# Side-chain replacements in a minibinder against a bacterial DUF7710 protein

How do you cover a patch of aromatic and aliphatic side chains when charges, amides and exposed backbone run through it? Burying the greasy parts is favorable, but a polar group that loses its water needs a new partner. That was the problem posed by this site on a bacterial DUF7710 domain-containing protein.

Target sequence: MDYIWIFKGSGKTEFPSAVFSKKSNAIKWIAENELTGVLTKYPIDIPLFEWAIENDYFTPKNELQRNAKAIENFNSAYLEHYHFKKGK

Starting binder, 94 residues: QLKKSTIIFPVSQDQKEVEKVENEMESEVLKLKSEIKSEEISQDSETSNPSLTIKKKDGNSLVFEVEGKDKKLLPKIINEIQMKFVELQQIAEQ

Backbone model:
């Protein structure tokens, strides 16, 4: 399973500022620029809704938990992530 | 060590809707607390009792807080609470 690393900065925007194939490159970039934010590991080509169900991280209990709105708004607390403050 | 997570749910400008959603989310929190207590299969029974709370904020939002030590249980609780809120929002829009 392939993964990618997504960095979301400390600002009010909900959009990420960078994407990296390797964790080490992301950490180096964060350190060099003294960045504050969250670095999160995402599976490639697998929606989080499907990923969470396949890994037993979420069980839909009714149709409203498996419809389009549930799928498009799904985020998983099981994603590996790291918080940075001023590059550390 | 203890980990704490806080989630803010913006609900509605309609206070009747906020109270309705608050009641449903509180019921979900109580259900999760009951399920956690009945699952005393962890290695340490003290780590099976996280702190879960939900309350109103500013009259139109709800705040969910969870605090505990279990890195596997806490994310499950967070996923369940988030998806319950998404479910309730869909019902309110109907």
């Amino acid at each position: 399973m392939d993964y990618i690393w997504i960095f979301k900065g400390s600002g009010k925007t909900e959009f990420p500022s960078a994407v990296f194939s390797k964790k080490s490159n992301a950490i180096k970039w964060i350190a060099e620029n003294e960045l504050t934010g969250v670095l999160t590991k995402y599976p490639i080509d697998i929606p989080l809704f499907e990923w969470a169900i396949e890994n037993d991280y979420f069980t839909p209990k009714n149709e409203l938990q498996r419809n389009a709105k549930a799928i498009e708004n799904f985020n998983s607390a099981y994603l590996e992530h790291y918080h940075f403050k001023k590059g550390k | 060590q203890l980990k704490k997570s806080t989630i803010i749910f913006p609900v509605s400008q309609d206070q009747k809707e906020v109270e309705k959603v608050e009641n449903e989310m509180e019921s979900e929190v109580l259900k999760l607390k009951s399920e956690i207590k009945s699952e005393e299969i962890s290695q340490d029974s003290e780590t099976s009792n996280p702190s879960l709370t939900i309350k109103k904020k500013d009259g139109n939002s709800l705040v969910f807080e969870v605090e505990g030590k279990d890195k596997k249980l806490l994310p499950k609780i967070i996923n369940e609470i988030q998806m319950k809120f998404v479910e309730l929002q869909q019902i309110a829009e109907q």

All structures and binding effects here were computed, not measured, and may be mistaken.

The starting binder met the target through its second helix, with Met83 against target Phe58, Ala70 and Phe74 and polar contacts on either side. Each mutant was built from the best design up to that point, called the parent. Residues belong to the binder unless marked as the target's.

## 1. Ser45 to Lys, Ser48 to Gly, Gln90 to Leu

Neither serine had a steady target contact. Gln90 hydrogen-bonded to target Asn67 and the Leu64 backbone, and lay against target Lys69. Once these replacements were made, the predicted interaction was undermined, and no reliable pose emerged. Leucine cannot make those hydrogen bonds, though either serine replacement could also have contributed.

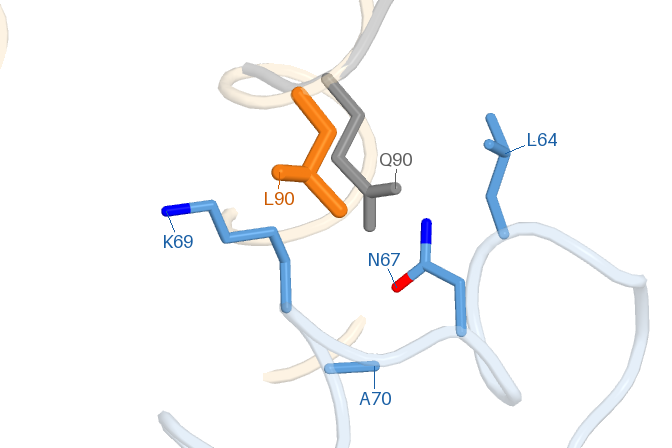
Gln90 to Leu near target Leu64, Asn67, Lys69 and Ala70, with the old side chain gray, the new one orange and target residues blue. Only one of the repeated predictions is pictured each time, with dashes for its possible hydrogen bonds; the text counts only contacts that most of the models share.

## 2. Lys72 to Arg, Glu87 to Asp

Lys72, in a loop, had no regular partner. Glu87 hydrogen-bonded to target Asn62 and Gln65 and packed against target Leu64. For this pair, the model expected binding to fall, and it could not place the binder with confidence. Both charges were conserved, but aspartate is one methylene shorter and may not have reached the amides.

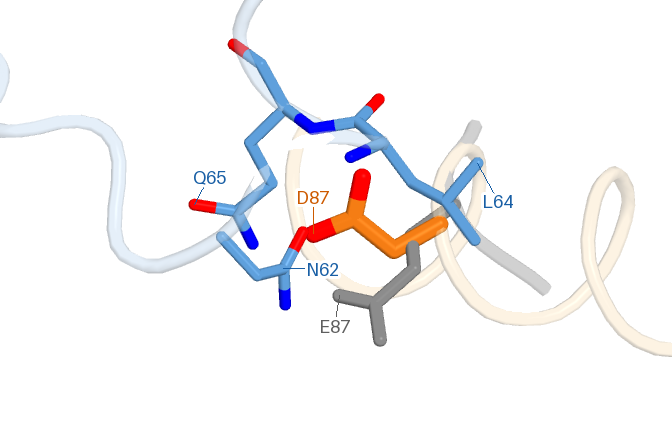
Glu87 to Asp beside target Asn62, Leu64 and Gln65.

## 3. Glu39 to Met

Glu39 sat in the second strand without a lasting target contact. In silico, this replacement raised affinity greatly, and the mutant became the parent. Met39 did not engage the target either, but nearby Ile41 now packed against target Asn75, Ser76 and Ala77. The effect was presumably indirect, perhaps through better seating of the strand.

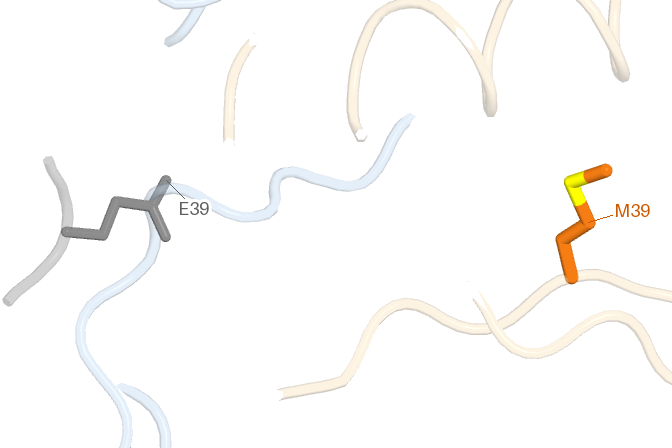
Glu39 to Met, with no target residue near enough to draw.

## 4. Lys76 to Leu, Asn79 to Tyr, Glu87 to Leu

In the new parent, Lys76 formed a salt bridge with target Asp56 and contacted target Tyr57 and Tyr78. Asn79 hydrogen-bonded to target Ser76 and the backbone of Tyr57 and Ala77, while Glu87 held its two target amides. Against the parent, predicted binding was much weaker, with no dependable pose. Stripping out three sets of polar contacts probably cost more than hydrophobic bulk could repay.

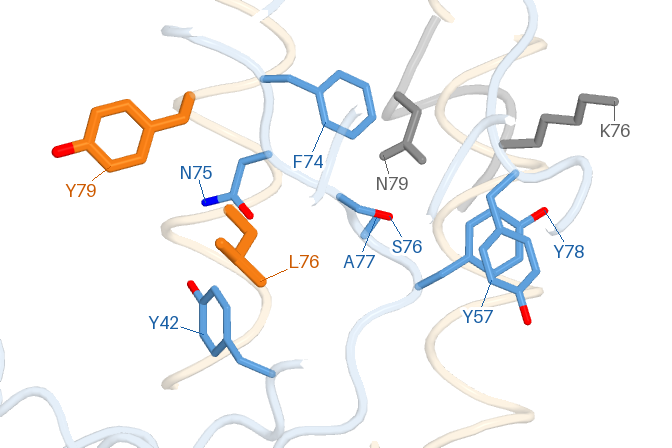
Asn79 to Tyr and Lys76 to Leu near target Tyr57, Ser76, Ala77 and Tyr78.

## 5. Lys72 to Phe, Pro75 to Ile, Lys84 to Gln

The Lys72 backbone hydrogen-bonded to target Tyr78, Pro75 rested on target Ala77 and Tyr78, and Lys84 grazed target Gln65. With these replacements made, the modelled interaction was severely undermined, and the binder's placement became uncertain. Losing proline's compact, rigid ring may have disturbed the packing on Tyr78, but that was not tested alone.

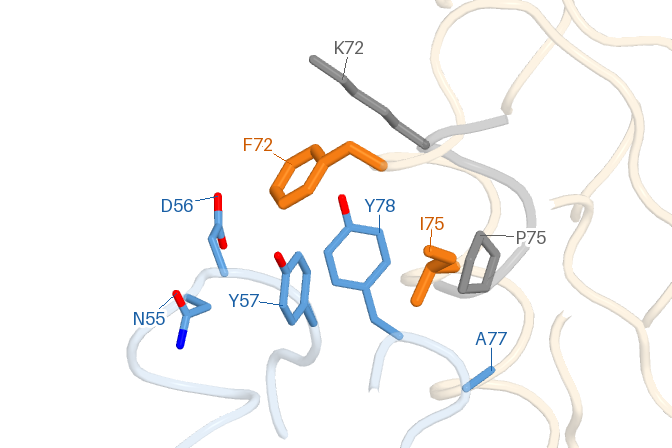
Pro75 to Ile and Lys72 to Phe near target Tyr57, Ala77 and Tyr78.

## 6. Met25 to Ile, Lys71 to Glu

Neither Met25, in the first helix, nor Lys71, in a loop, touched the target consistently. The model expected binding to rise, and both replacements were carried forward. The new side chains also stayed off the target. Glu22 gained a salt bridge to target Lys61 while Ile41 lost its packing, which suggested a shift in fit without clearly explaining the gain.

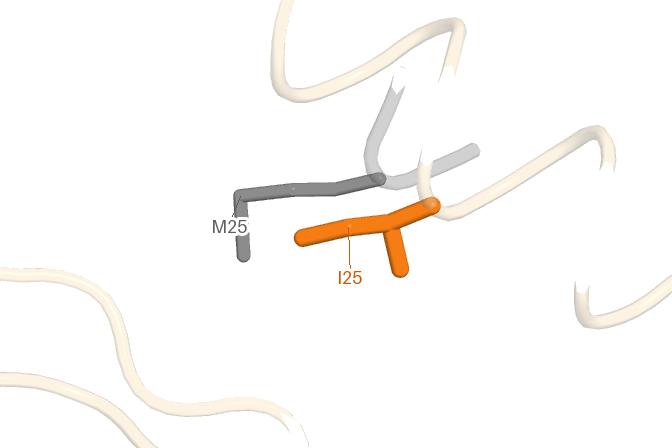
Met25 to Ile, with no target residue in range.

## 7. Ser45 to Tyr

Ser45, in a loop, just brushed target His83. In silico, this single replacement lowered affinity sharply and left no credible pose. A bulky ring probably did not fit between the loop and the target's strand. A faint contact evidently need not mean spare room.

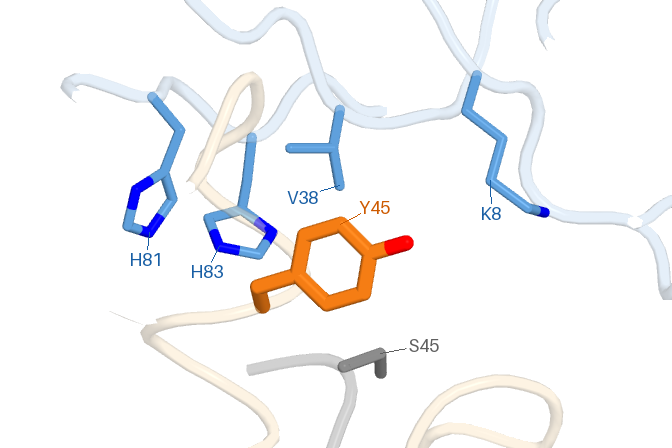
Ser45 to Tyr near target Val38, His81 and His83.

## 8. Glu28 to Ser, Lys55 to Thr, Phe85 to Met

None of the three had a stable target contact. Mutant and parent came out about equivalent in predicted binding, so the parent stayed. The new residues made no contacts either, which fitted their being tolerated. Glu80 picked up packing and a salt bridge with target Lys61, to no evident benefit.

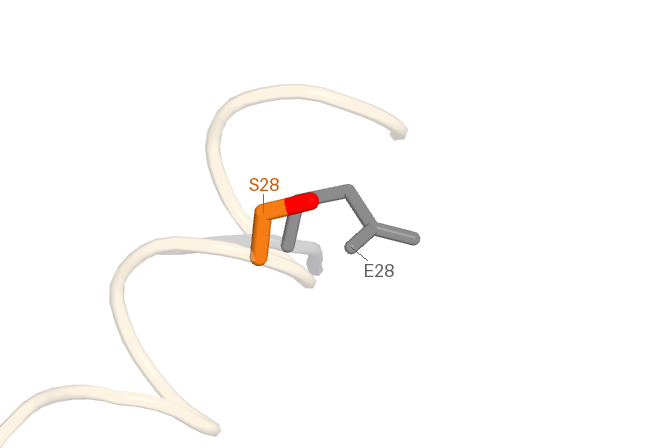
Glu28 to Ser, with no target residue nearby.

## 9. Ser42 to Asn, Ser45 to Tyr

Ser42, in the second strand, had no steady partner, and Ser45 lightly touched target His83. Once both were replaced, the computed interaction was badly undermined, with no trustworthy pose. Tyr45 had done as much alone, so this showed only that Asn42 did not rescue it.

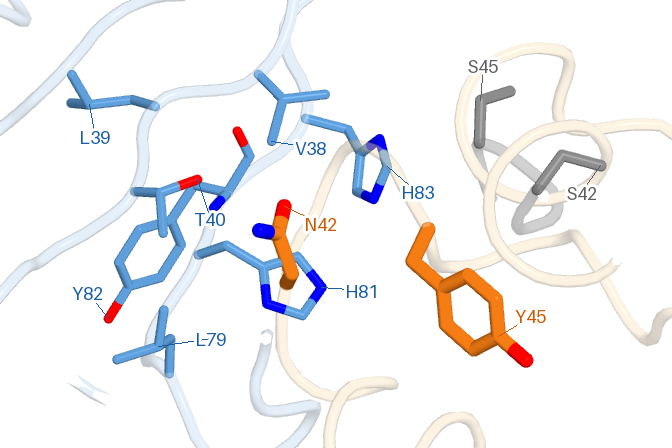
Ser45 to Tyr and Ser42 to Asn near target Val38, Thr40, His81 and His83.

## 10. Asp58 to Ser

Asp58 lay in a loop with no persistent target contact. For this replacement, the model expected binding to fall steeply, and it found no convincing pose. The contacts did not explain this. Aspartate often stabilizes turns by hydrogen-bonding to nearby backbone, so the binder's own fold may have suffered.

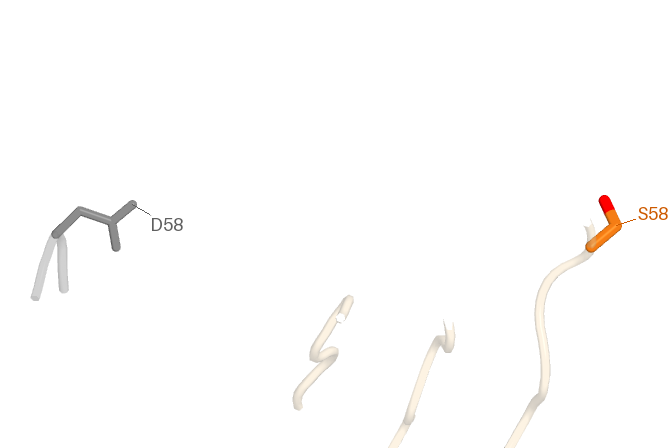
Asp58 to Ser, with no target residue close enough to show.

## 11. Ile77 to Ala

Ile77 belonged to the binding helix but did not regularly touch the target. In silico, the replacement left affinity about the same, and it was not kept. Ala77 of the binder made no contact either, and the salt bridge from Glu80 to target Lys61 appeared again. Alanine suits a helix, and the larger side chain seemed dispensable.

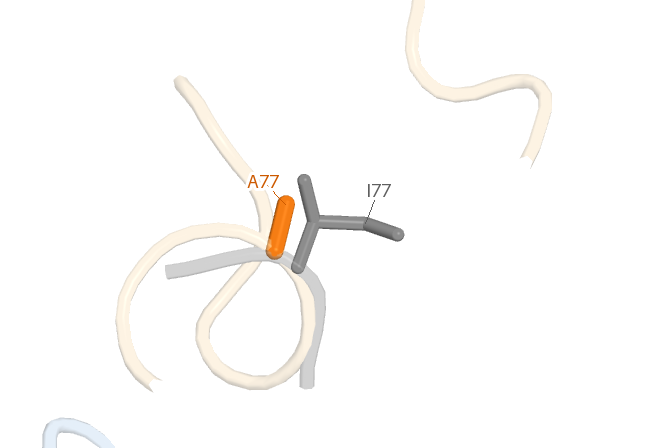
Ile77 to Ala, with no target residue within reach.

## 12. Ser45 to Leu, Pro75 to Phe, Glu87 to Met

Ser45 skimmed target His83, Pro75 packed on target Ala77 and Tyr78, and Glu87 bonded to target Asn62 and Gln65. Relative to the parent, predicted binding was far weaker, and the pose was unresolved. Crowding at 45 or 75 and lost hydrogen bonds at 87 were all plausible causes.

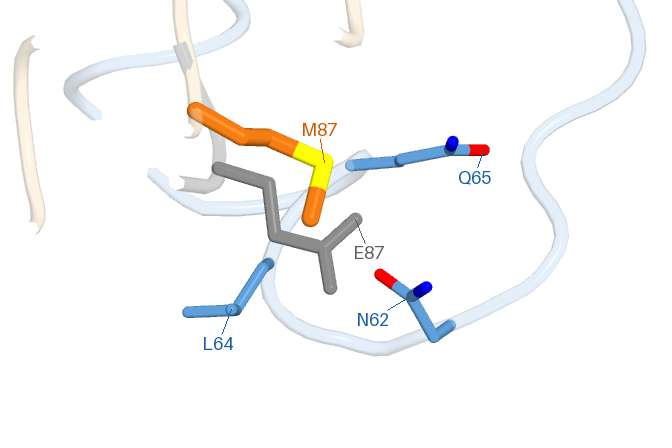
Glu87 to Met beside target Asn62, Leu64 and Gln65.

## 13. Pro10 to Lys, Gln43 to Asn, Lys56 to Leu

All three were strand residues, and only Gln43 reached the target, grazing its Asn75. Once they were replaced, the predicted interaction was strengthened, and this mutant became the parent. None of the new residues held a target contact. Glu80 regained its bridge to target Lys61, but that had brought no gain in mutants 8 and 11. Removing a proline may have steadied the sheet, though no replacement could be credited individually.

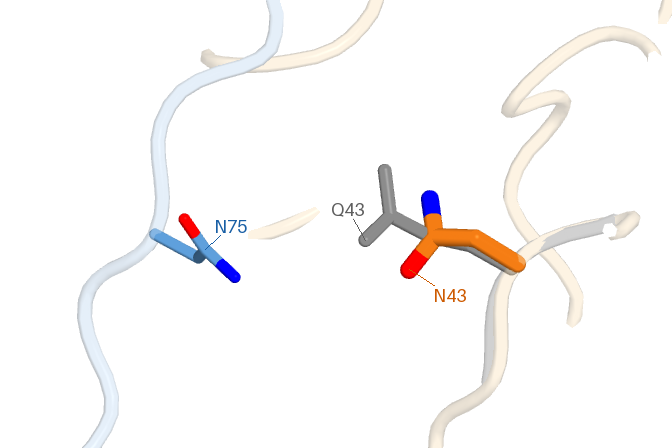
Gln43 to Asn near target Asn75.

## 14. Pro75 to Ala, Gln82 to Ile

Pro75 sat against target Ala77 and Tyr78, and Gln82 was marginally in touch with target Asn75. For this pair, the model expected binding to fall a long way. Ala75 packed on target Tyr57 and Tyr78, and Ile82 made no steady contact. Lys76, Asn79 and Met83 lost their packing on target Tyr78, Ser76 and Gln65, respectively. New contacts clustered on target Tyr57 and Phe58, suggesting that the helix had shifted into a poorer seat.

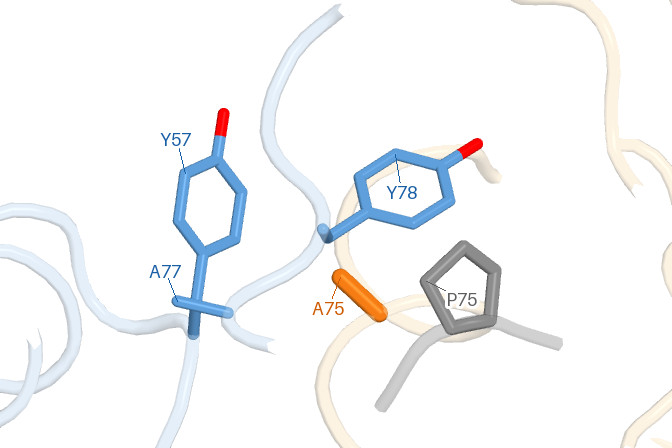
Pro75 to Ala near target Tyr57, Ala77 and Tyr78.

## 15. Gln15 to Glu, Val18 to Phe, Ser27 to Lys

Of these first-helix residues, only Gln15 met the target, faintly, at its Lys61. In silico, the set lowered affinity greatly. None of the new side chains engaged the target, so Glu15 formed no salt bridge. Lys76 lost its packing on target Tyr78 and Val86 lost target Asn73, although other contacts appeared. Changes in the first helix may have nudged the second.

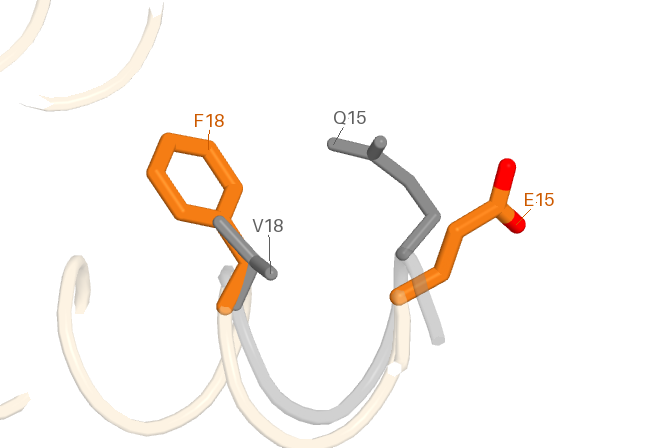
Gln15 to Glu and Val18 to Phe, with no target residue near enough to draw.

## 16. Glu22 to Leu, Lys76 to Ala, Asn79 to Arg

Glu22 only grazed target Lys61. Lys76 paired with target Asp56 and lay on target Tyr78, and Asn79 bonded to target Ser76 and neighboring backbone. Compared with the parent, modelled binding was much weaker, with no reliable pose. As in mutant 4, the salt bridge was removed and a small amide gave way to something much larger, so the two likely costs could not be separated.

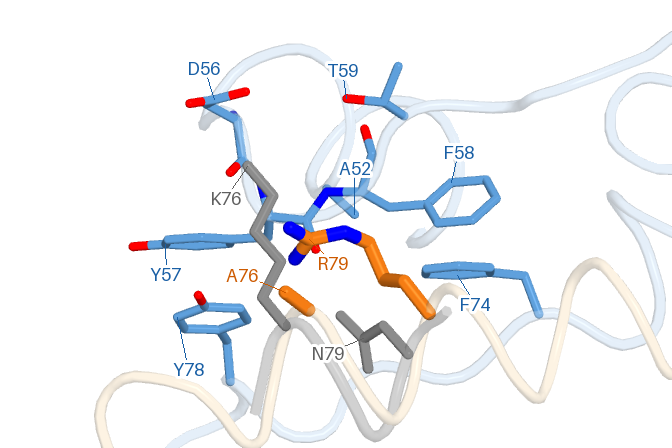
Asn79 to Arg and Lys76 to Ala near target Asp56, Tyr57, Phe58 and Tyr78.

## 17. Glu46 to Ser, Glu80 to Met, Ile91 to Val

Glu46 brushed target His83, Glu80 bridged to target Lys61, and Ile91 packed on target Leu64. With the three replaced, the predicted interaction was heavily undermined. Ser46 and Met80 had no steady contacts, and Val91 hardly reached Leu64. Packing around Pro75, Lys76 and Asn79 also rearranged. Losing a charge pair and shortening a hydrophobic contact probably loosened the helix.

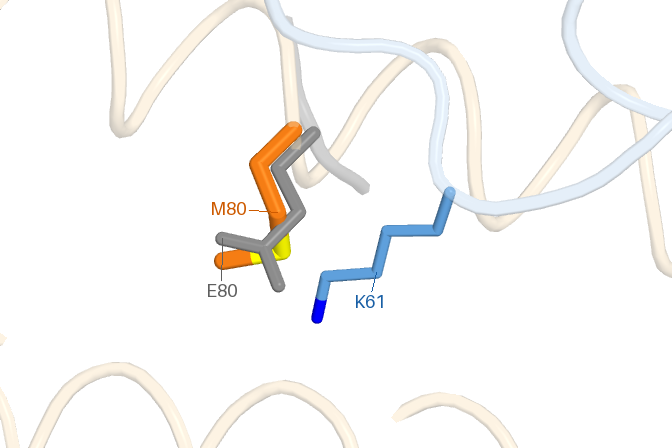
Glu80 to Met beside target Lys61.

## 18. Gln15 to Tyr, Glu46 to Gly, Ile78 to Ala

Gln15 and Glu46 lightly touched target Lys61 and His83, respectively, while Ile78 packed on target Ala77. The model expected binding to fall. Tyr15 found no partner, Ala78 scarcely reached Ala77, and Met83 lost its contact with target Gln65. A new backbone hydrogen bond from Gly46 to target His81 apparently did not offset the thinner packing.

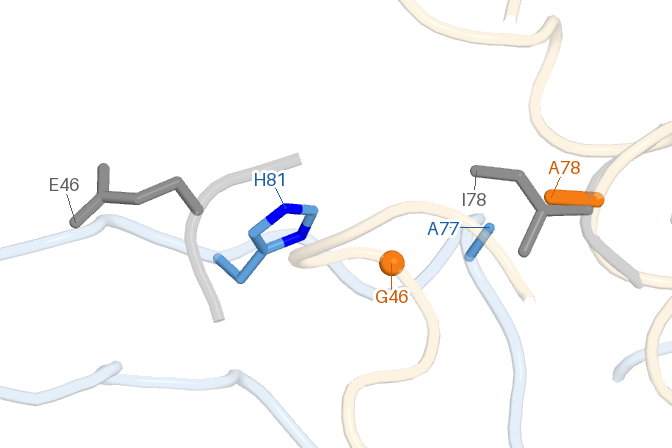
Glu46 to Gly and Ile78 to Ala near target Ala77 and His81.

## What this target wants from a binder

The best design was mutant 13, with a confidently modelled interface and much stronger predicted binding than the start. It carried Pro10 to Lys, Met25 to Ile, Glu39 to Met, Gln43 to Asn, Lys56 to Leu and Lys71 to Glu, none of which steadily touched the target.

Final binder: QLKKSTIIFKVSQDQKEVEKVENEIESEVLKLKSEIKSMEISNDSETSNPSLTIKLKDGNSLVFEVEGKDEKLLPKIINEIQMKFVELQQIAEQ

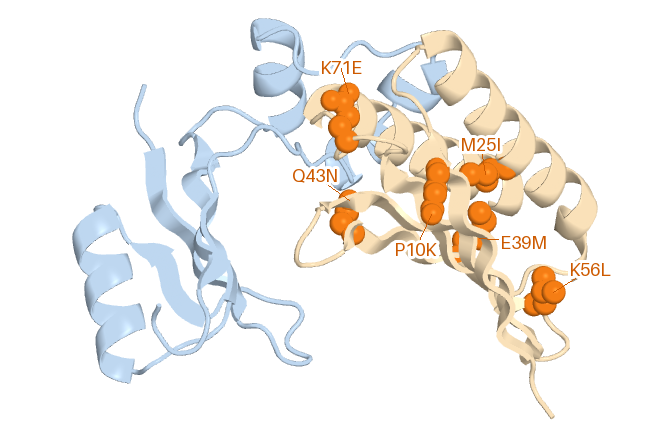
The final complex, with the target pale blue, the binder pale orange and side chains that differ from the start as orange spheres.

The predictions favored keeping the second helix's binding face intact. Its hydrophobic contacts were Met83 on target Phe58, Ala70 and Phe74, Pro75 and Ile78 at target Ala77 and Tyr78, Val86 on target Asn73, and Ile91 on target Leu64. Around these, they favored a positive charge at 76 for target Asp56 and a negative one at 80 for target Lys61. Hydrogen bonding called for a small amide at 79, a full-length glutamate at 87 and a glutamine at 90. These preferences were inferred from contacts and combined replacements, and Met83 and Val86 were never varied.

Outside the helix, the predictions favored a small residue at 45, where the final serine made a backbone hydrogen bond with target His83, and aspartate at 58. They argued against bulk at 45 or 79, replacing Pro75, shortening the packing isoleucines, and trading paired polar groups for hydrophobic ones.